Substitutions in a nanobody designed against a GIY-YIG domain protein

The target was a GIY-YIG domain-containing protein from the Patescibacteria group.

Target sequence: MFYIYILKSKKDNNLYIGSTNNLKRRFFEHNEGGVYSTKDRRPLVLIYYEAYKSESDARHREHNLKLRSKALAQLRKRIVDSLNFNPPSRKS

Starting nanobody (both chains numbered sequentially, with no antibody numbering scheme): QVQLVESGGGLVQAGGSLRLSCAASGSTLSIYFMGWYRQAPGKQRDFLAVITDDGSTSYADSVKGRFTISRDNAKNTAYLQMNSLKVEDTAVYYCAAFTFVNILYRYWGQGTQVTVSS

A model of the two together, with the target as the first chain:
Amino acid sequence: MFYIYILKSKKDNNLYIGSTNNLKRRFFEHNEGGVYSTKDRRPLVLIYYEAYKSESDARHREHNLKLRSKALAQLRKRIVDSLNFNPPSRKS
Amino acid sequence: QVQLVESGGGLVQAGGSLRLSCAASGSTLSIYFMGWYRQAPGKQRDFLAVITDDGSTSYADSVKGRFTISRDNAKNTAYLQMNSLKVEDTAVYYCAAFTFVNILYRYWGQGTQVTVSS
């Protein structure tokens, strides 16, 4: 399976959109500082993903969400509660 | 609540090998990512290796090809096999456990000392 995913930065409240063939490993790598584009935006929360059988379908979806304002705007309407999700960073 | 205990540290000559263990209690490890980290005196804690609950691995560049993370869910234990050890590998080694859905909340062990002599 091939995934597209959306992370929300708890530092800047902005989104990051990516794709991967291994969602669990990639999400860990983002929060460990192993991804240059997000290392300074940690911690990151996974708020949404989609799974595709085809890698090209996942890449097309990622491209559209990054570059097509209508695609992202329509998705935002479907995931309002997820976009506002703010889990605690630490428990006492 | 999961409690972690590292073991297998000690003194080893450069070029040697050592196998660290991380035994868990209080919960099964089957849903957990397991990670190994180390901290040398005066330095930040560095990531070394992770194994996901489904067995995928990722390694820091500094240890790729020399260190191997593994898990044995039947024994509720994770391992770090360390080969071709160097003096700069001297540190306290920590294991960590966390879940995919709660990746920011980490359980830590107390650490085990590894000293590599030249």

All structures and outcomes here were computed predictions, and none was tested by experiment.

The first design, p.Ile31Lys/p.Phe98Arg, greatly underperformed the starting nanobody in silico and could not be placed reliably on the target. Ile31 in CDR1 had made no lasting contact, whereas Phe98 in CDR3 had rested against target Phe28. Putting a charge beside that aromatic ring was the likelier cost, though the substitutions were not separated. The starting nanobody remained the working design.

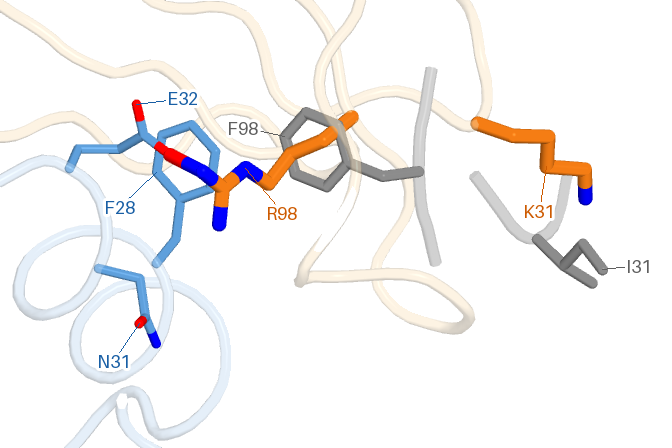
Close-up of p.Ile31Lys/p.Phe98Arg with target Phe28, Asn31 and Glu32; in the close-ups, old side chains are gray, new ones orange and target residues blue. These views use one predicted model apiece and draw its polar contacts as dashes; the text follows the consensus of the predictions, so the two can differ.

With p.Phe33Trp/p.Ser58Gly, predicted binding was greatly improved. In CDR1, Phe33 had lain against target Lys24 and Phe28, and the larger tryptophan also reached Arg25. In CDR2, Ser58 had contacted Arg25 and hydrogen-bonded to target Glu29, while glycine only grazed them. The nanobody shifted: framework Phe47 gained target Glu29 and Gly34, and Ser56 gained a hydrogen bond to Arg25, although the salt bridge from Asp53 to Lys24 was lost. A broader ring and more room at position 58 may together have let it sit closer to the helix. This became the working design.

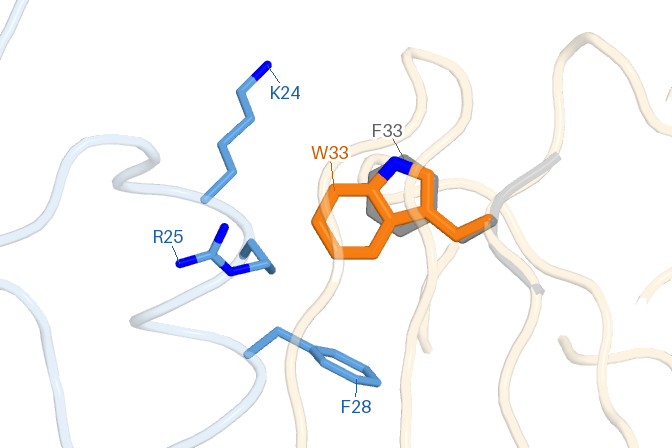
Close-up of p.Phe33Trp with target Lys24, Arg25 and Phe28, the old binder laid onto the new pose.

The combination p.Trp33Phe/p.Thr57Pro/p.Arg106Glu was predicted to weaken binding sharply. Phe33 fell short of target Arg25, and the nanobody's Phe47 lost target Phe28. In CDR2, Pro57 kept the threonine's backbone hydrogen bond to Arg25. The charge reversal at CDR3 position 106 traded a salt bridge with target Glu32 for one with target Arg90, which did not appear to compensate for the thinner aromatic contact.

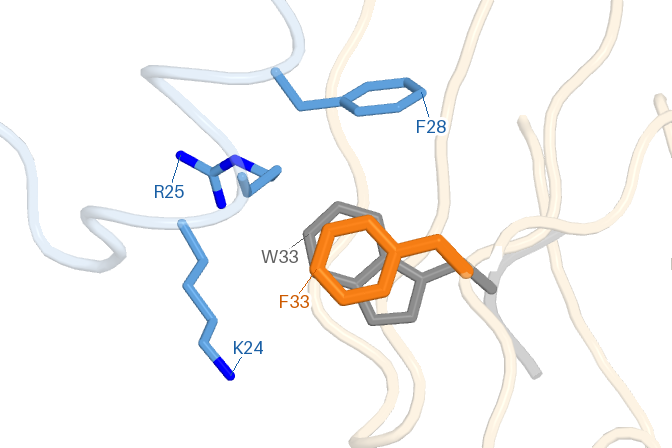
Close-up of p.Trp33Phe with target Lys24, Arg25 and Phe28.

In CDR2, p.Val50Leu/p.Thr52Ser was expected to hurt badly, and no dependable binding position emerged. Val50 had sat against target Arg25 and Phe28, and Thr52 against Arg25. Though chemically conservative, the substitutions lengthened one side chain and took a methyl group from the other, so the fit around Arg25 may have depended on exact shape.

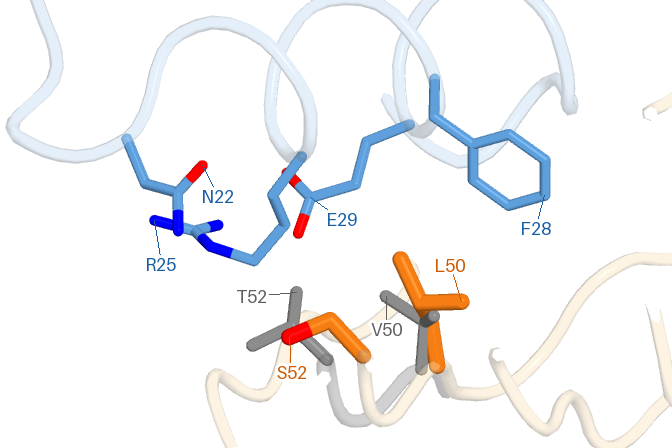
Close-up of p.Val50Leu/p.Thr52Ser with target Asn22, Arg25, Phe28 and Glu29.

For p.Trp33Phe/p.Thr57Pro, predicted binding was greatly reduced. Phe33 held none of the tryptophan's contacts with target Lys24, Arg25 and Phe28 steadily, while Pro57 again preserved the backbone bond to Arg25. Because Arg106 was intact here, the earlier charge reversal was not needed to produce a large loss. The contacts pointed to removal of the tryptophan.

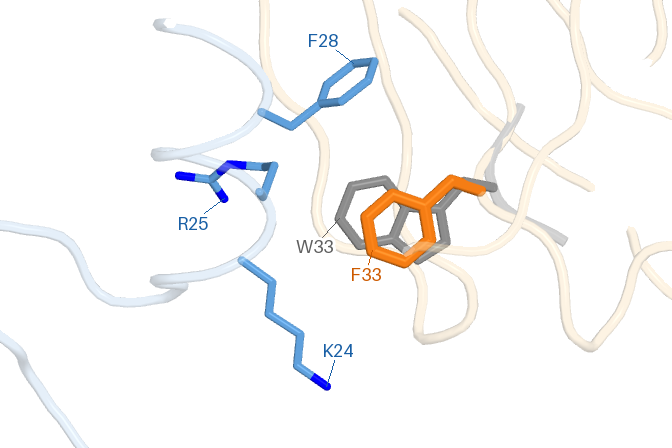
Close-up of p.Trp33Phe beside target Lys24, Arg25 and Phe28.

The design carrying p.Ser56Val/p.Phe98Leu underperformed the working design in silico. Ser56 in CDR2 had hydrogen-bonded to target Asn22 and Arg25; valine, lacking a hydroxyl, merely leaned on Asn22. Leu98 still met target Phe28, and the nanobody's Phe100 and Leu104 gained that ring as Ile103 left it. Its Tyr59 gained a backbone bond to Glu29, but Thr52 lost Arg25. The loosened hold on Arg25 plausibly outweighed the gains.

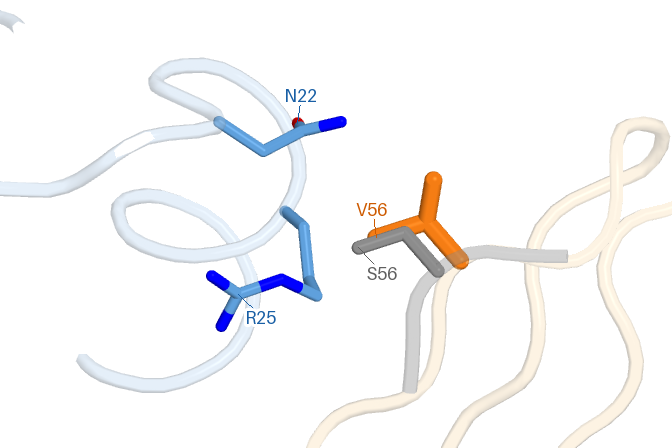
Close-up of p.Ser56Val with target Asn22 and Arg25.

Introducing p.Val50Phe/p.Phe100Asp was predicted to weaken binding severely, leaving the complex uncertain. A phenyl ring may have been too large for Val50's place against target Arg25 and Phe28. In CDR3, Phe100 had lain along target Lys24. Aspartate could in principle pair with that lysine, but could not cover its hydrocarbon stem as a ring could.

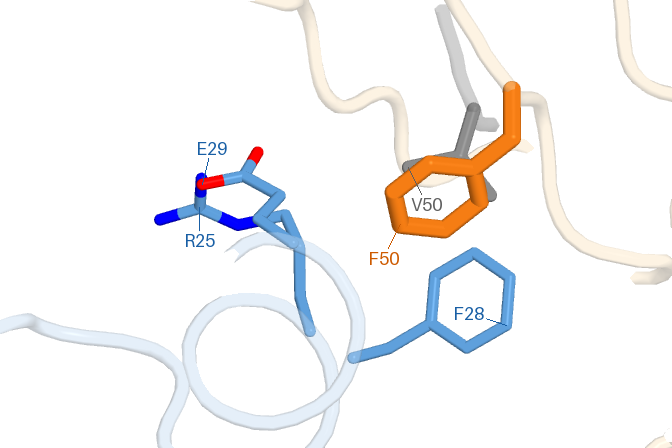
Close-up of p.Val50Phe with target Arg25, Phe28 and Glu29.

With p.Thr57Val/p.Gly58Ala/p.Phe100Leu, predicted binding was greatly reduced, and the nanobody found no settled position. Thr57 had bonded to target Arg25 through its backbone, which valine could also offer. Alanine added a methyl where Gly58 had skimmed target Arg25 and Glu29, and leucine removed the flat face beside target Lys24. Crowding or lost coverage could each have contributed.

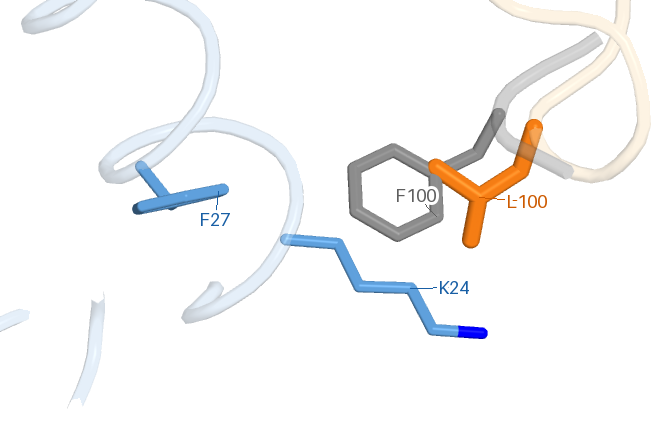
Close-up of p.Phe100Leu with target Lys24 and Phe27, the variant laid onto the earlier design's pose.

The substitutions p.Thr52Glu/p.Gly58Glu/p.Arg106Tyr were expected to hurt greatly and gave no trustworthy complex. Glutamates at 52 and 58 might have complemented target Arg25, but both were bulkier than the residues they replaced, and position 58 also faced the like charge of target Glu29. Tyrosine could not reproduce Arg106's salt bridge with target Glu32.

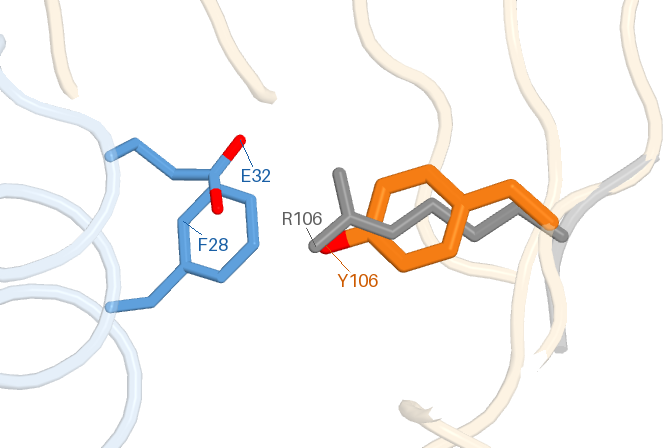
Close-up of p.Arg106Tyr with target Phe28 and Glu32, the variant laid onto the earlier design's pose.

The pair p.Trp33Gln/p.Ile103His underperformed by a wide margin in silico, with the binding mode unresolved. Trp33 and CDR3 Ile103 had both bordered target Phe28, and the tryptophan had also covered Lys24 and Arg25. More polar replacements probably made poorer partners for this largely nonpolar surface.

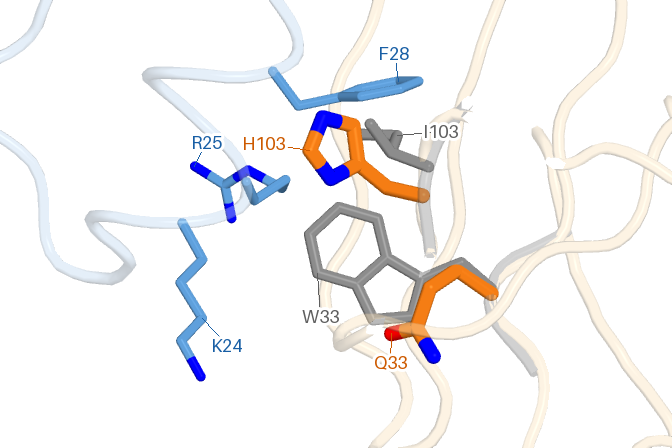
Close-up of p.Trp33Gln/p.Ile103His with target Lys24, Arg25 and Phe28, the variant laid onto the earlier design's pose.

For p.Val50Leu/p.Gly58Phe, the prediction was much weaker binding. Leu50 kept target Phe28 but lost Arg25, which Phe58 now contacted. The nanobody moved, taking Trp33 off Arg25 and Phe47 off target Glu29 and Glu32. Its Asp53 and Asp54 gained salt bridges to Lys24, and Phe100 reached target Leu46. The added bulk seemed to have pushed it into a poorer position that the new charge pairs could not rescue.

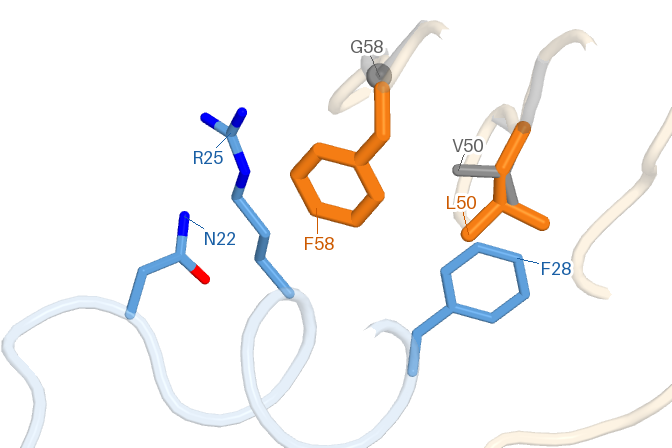
Close-up of p.Val50Leu/p.Gly58Phe with target Asn22, Arg25 and Phe28, the old binder laid onto the new pose.

Combining p.Trp33Leu/p.Phe98Arg greatly reduced predicted binding and left the nanobody without a credible placement. Both original rings had met target Phe28. Leucine was hydrophobic but probably too small to span target Lys24, Arg25 and Phe28, while arginine again put a charge into a nonpolar contact.

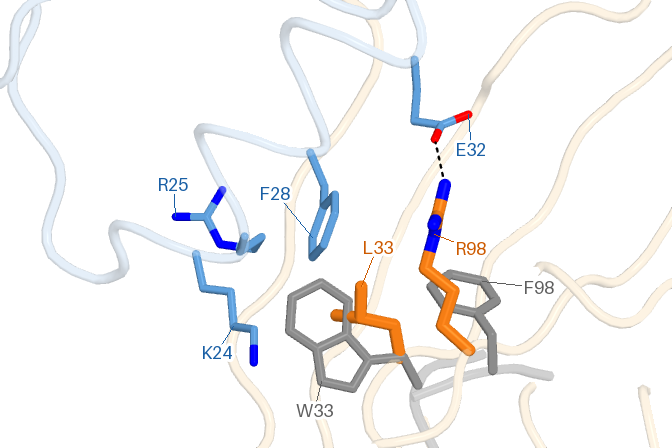
Close-up of p.Trp33Leu/p.Phe98Arg with target Lys24, Arg25, Phe28 and Glu32.

The design with p.Trp33Ser/p.Phe100Pro fell far below the working design in silico, and its interface could not be defined. Trp33 and Phe100 had both lain against target Lys24. Serine offered little surface in their place, and proline may also have distorted CDR3.

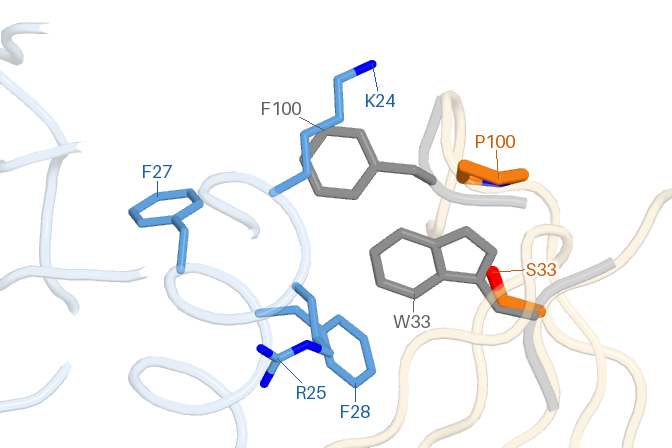
Close-up of p.Trp33Ser/p.Phe100Pro with target Lys24, Arg25, Phe27 and Phe28.

Together, p.Trp33Asp/p.Ser56Trp were predicted to weaken binding greatly, with no convincing arrangement of the chains. Aspartate matched the charge of target Lys24 and Arg25 in a complementary way but gave up the indole's broad contact. At 56, tryptophan replaced the small hydroxyl that had bonded to target Asn22 and Arg25, and may not have fitted there.

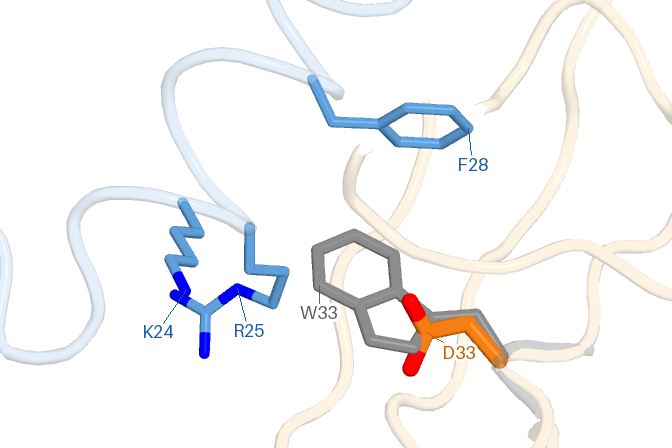
Close-up of p.Trp33Asp with target Lys24, Arg25 and Phe28, the variant laid onto the earlier design's pose.

With p.Gly58His/p.Ile103Leu, predicted binding was sharply reduced and the docking was unreliable. Ile103 had touched target Phe28, and leucine kept its size and hydrophobicity while changing its branching. Histidine, a ring where glycine had left space beside target Arg25 and Glu29, was the more drastic change and the likelier cause.

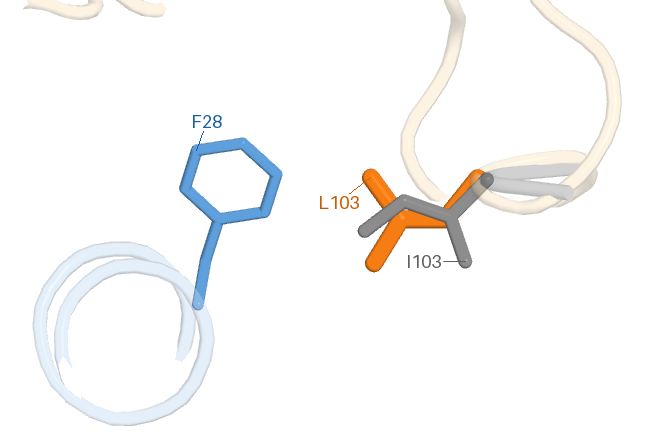
Close-up of p.Ile103Leu with target Phe28, the variant laid onto the earlier design's pose.

The pair p.Met34Val/p.Asp54Gln outperformed the working design in silico. Neither methionine nor valine at CDR1 position 34 made a steady target contact. In CDR2, Asp54 had brushed target Asn22, whereas glutamine stayed clear, and the nanobody's Ser62 lost a backbone hydrogen bond to target Tyr36. The contacts did not explain the gain. Both substitutions entered the working design.

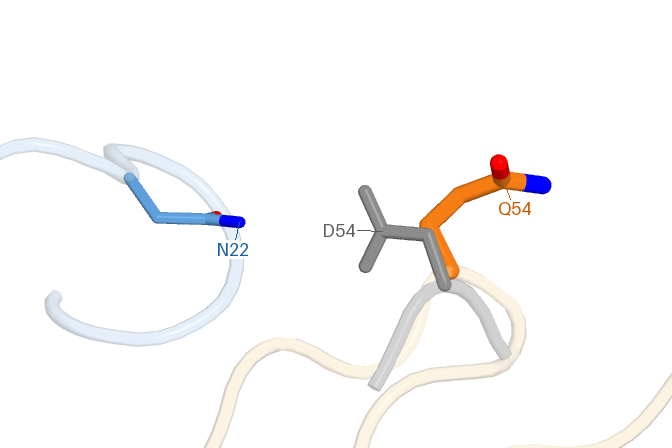
Close-up of p.Asp54Gln with target Asn22.

The reversions p.Trp33Phe/p.Val34Met/p.Gly58Ser were expected to hurt greatly. Phe33 lost target Arg25, Ser58 recovered its hydrogen bond to target Glu29, and Met34 stayed out of contact. The nanobody shifted, regaining the salt bridge from Asp53 to Lys24 and bringing Phe100 and Ile103 against target Phe27. However, Val50 lost Arg25 and Phe47 lost target Glu29 and Gly34. This largely undid the earlier shift, suggesting that the fit along the helix mattered more than the recovered polar bonds.

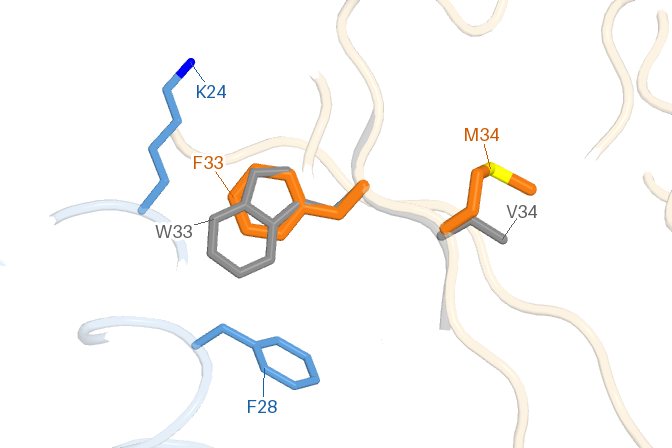
Close-up of p.Trp33Phe/p.Val34Met with target Lys24 and Phe28, the old binder laid onto the new pose.

With p.Ile31Lys/p.Thr57Pro/p.Leu104Asn, predicted binding was improved. Position 31 remained out of steady contact, and Pro57 kept the backbone bond to target Arg25. In CDR3, Leu104 had grazed target Ser92, and asparagine grazed Lys91 instead. The nanobody's Ser62 settled against target Tyr36, but these small differences did not clearly explain the gain. Lys31 and Pro57 were evidently tolerated here, which suggested that their partner substitutions had driven the earlier losses. This became the working design.

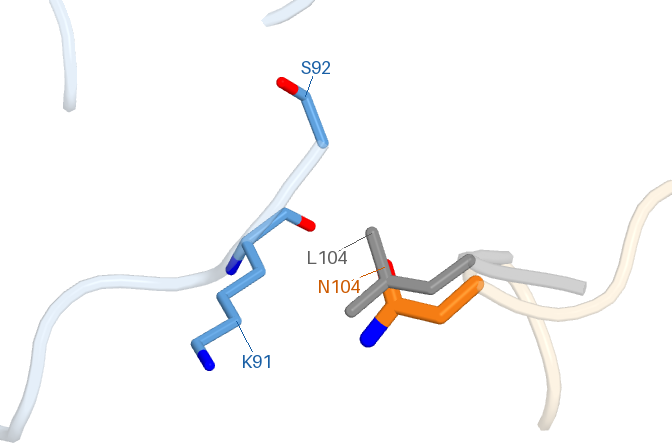
Close-up of p.Leu104Asn with target Lys91 and Ser92.

That design was the best overall. It carried p.Ile31Lys/p.Phe33Trp/p.Met34Val/p.Asp54Gln/p.Thr57Pro/p.Ser58Gly/p.Leu104Asn and far outperformed the starting nanobody in silico, with a confidently modelled interface.

Final sequence: QVQLVESGGGLVQAGGSLRLSCAASGSTLSKYWVGWYRQAPGKQRDFLAVITDQGSPGYADSVKGRFTISRDNAKNTAYLQMNSLKVEDTAVYYCAAFTFVNINYRYWGQGTQVTVSS

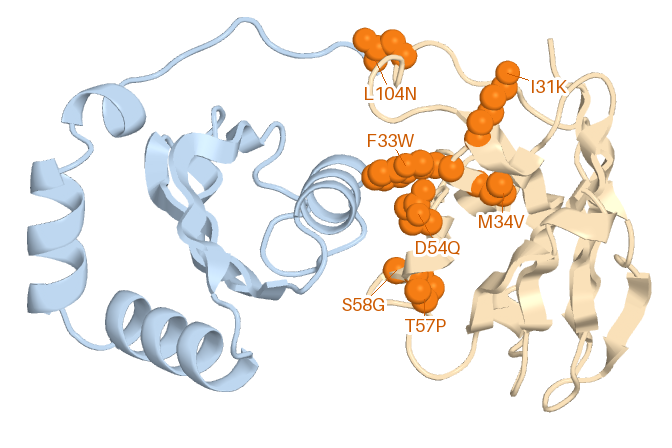
The whole final complex, with the target pale blue, the binder pale orange and side chains that differ from the start as orange spheres.

The predictions favored a close, largely nonpolar fit over the target helix bearing Lys24, Arg25 and Phe28. On the binder, that meant tryptophan at 33 spanning those residues, compact Val50 and Thr52 against Arg25, and glycine leaving room at 58. Hydrophobic Phe47, Phe98 and Ile103 met target Phe28, and Phe100 covered Lys24. Polar contacts framed this core: the Ser56 hydroxyl bonded to target Asn22 and Arg25, the backbone at 57 to Arg25, and Tyr37 and positively charged Arg106 to target Glu32. Framework Ala60, Asp61 and Ser62 met the target loop at Gly34 and Tyr36.

The predictions disfavored designs with a smaller residue at binder position 33, a larger one at 50 or 58, polar replacements around target Phe28, or new salt bridges gained at the expense of packing. Binder positions 31, 34, 54 and 104 had little target contact and accepted change, as did the side chain at 57. Because substitutions were always made in groups, these preferences remained inferences about individual positions.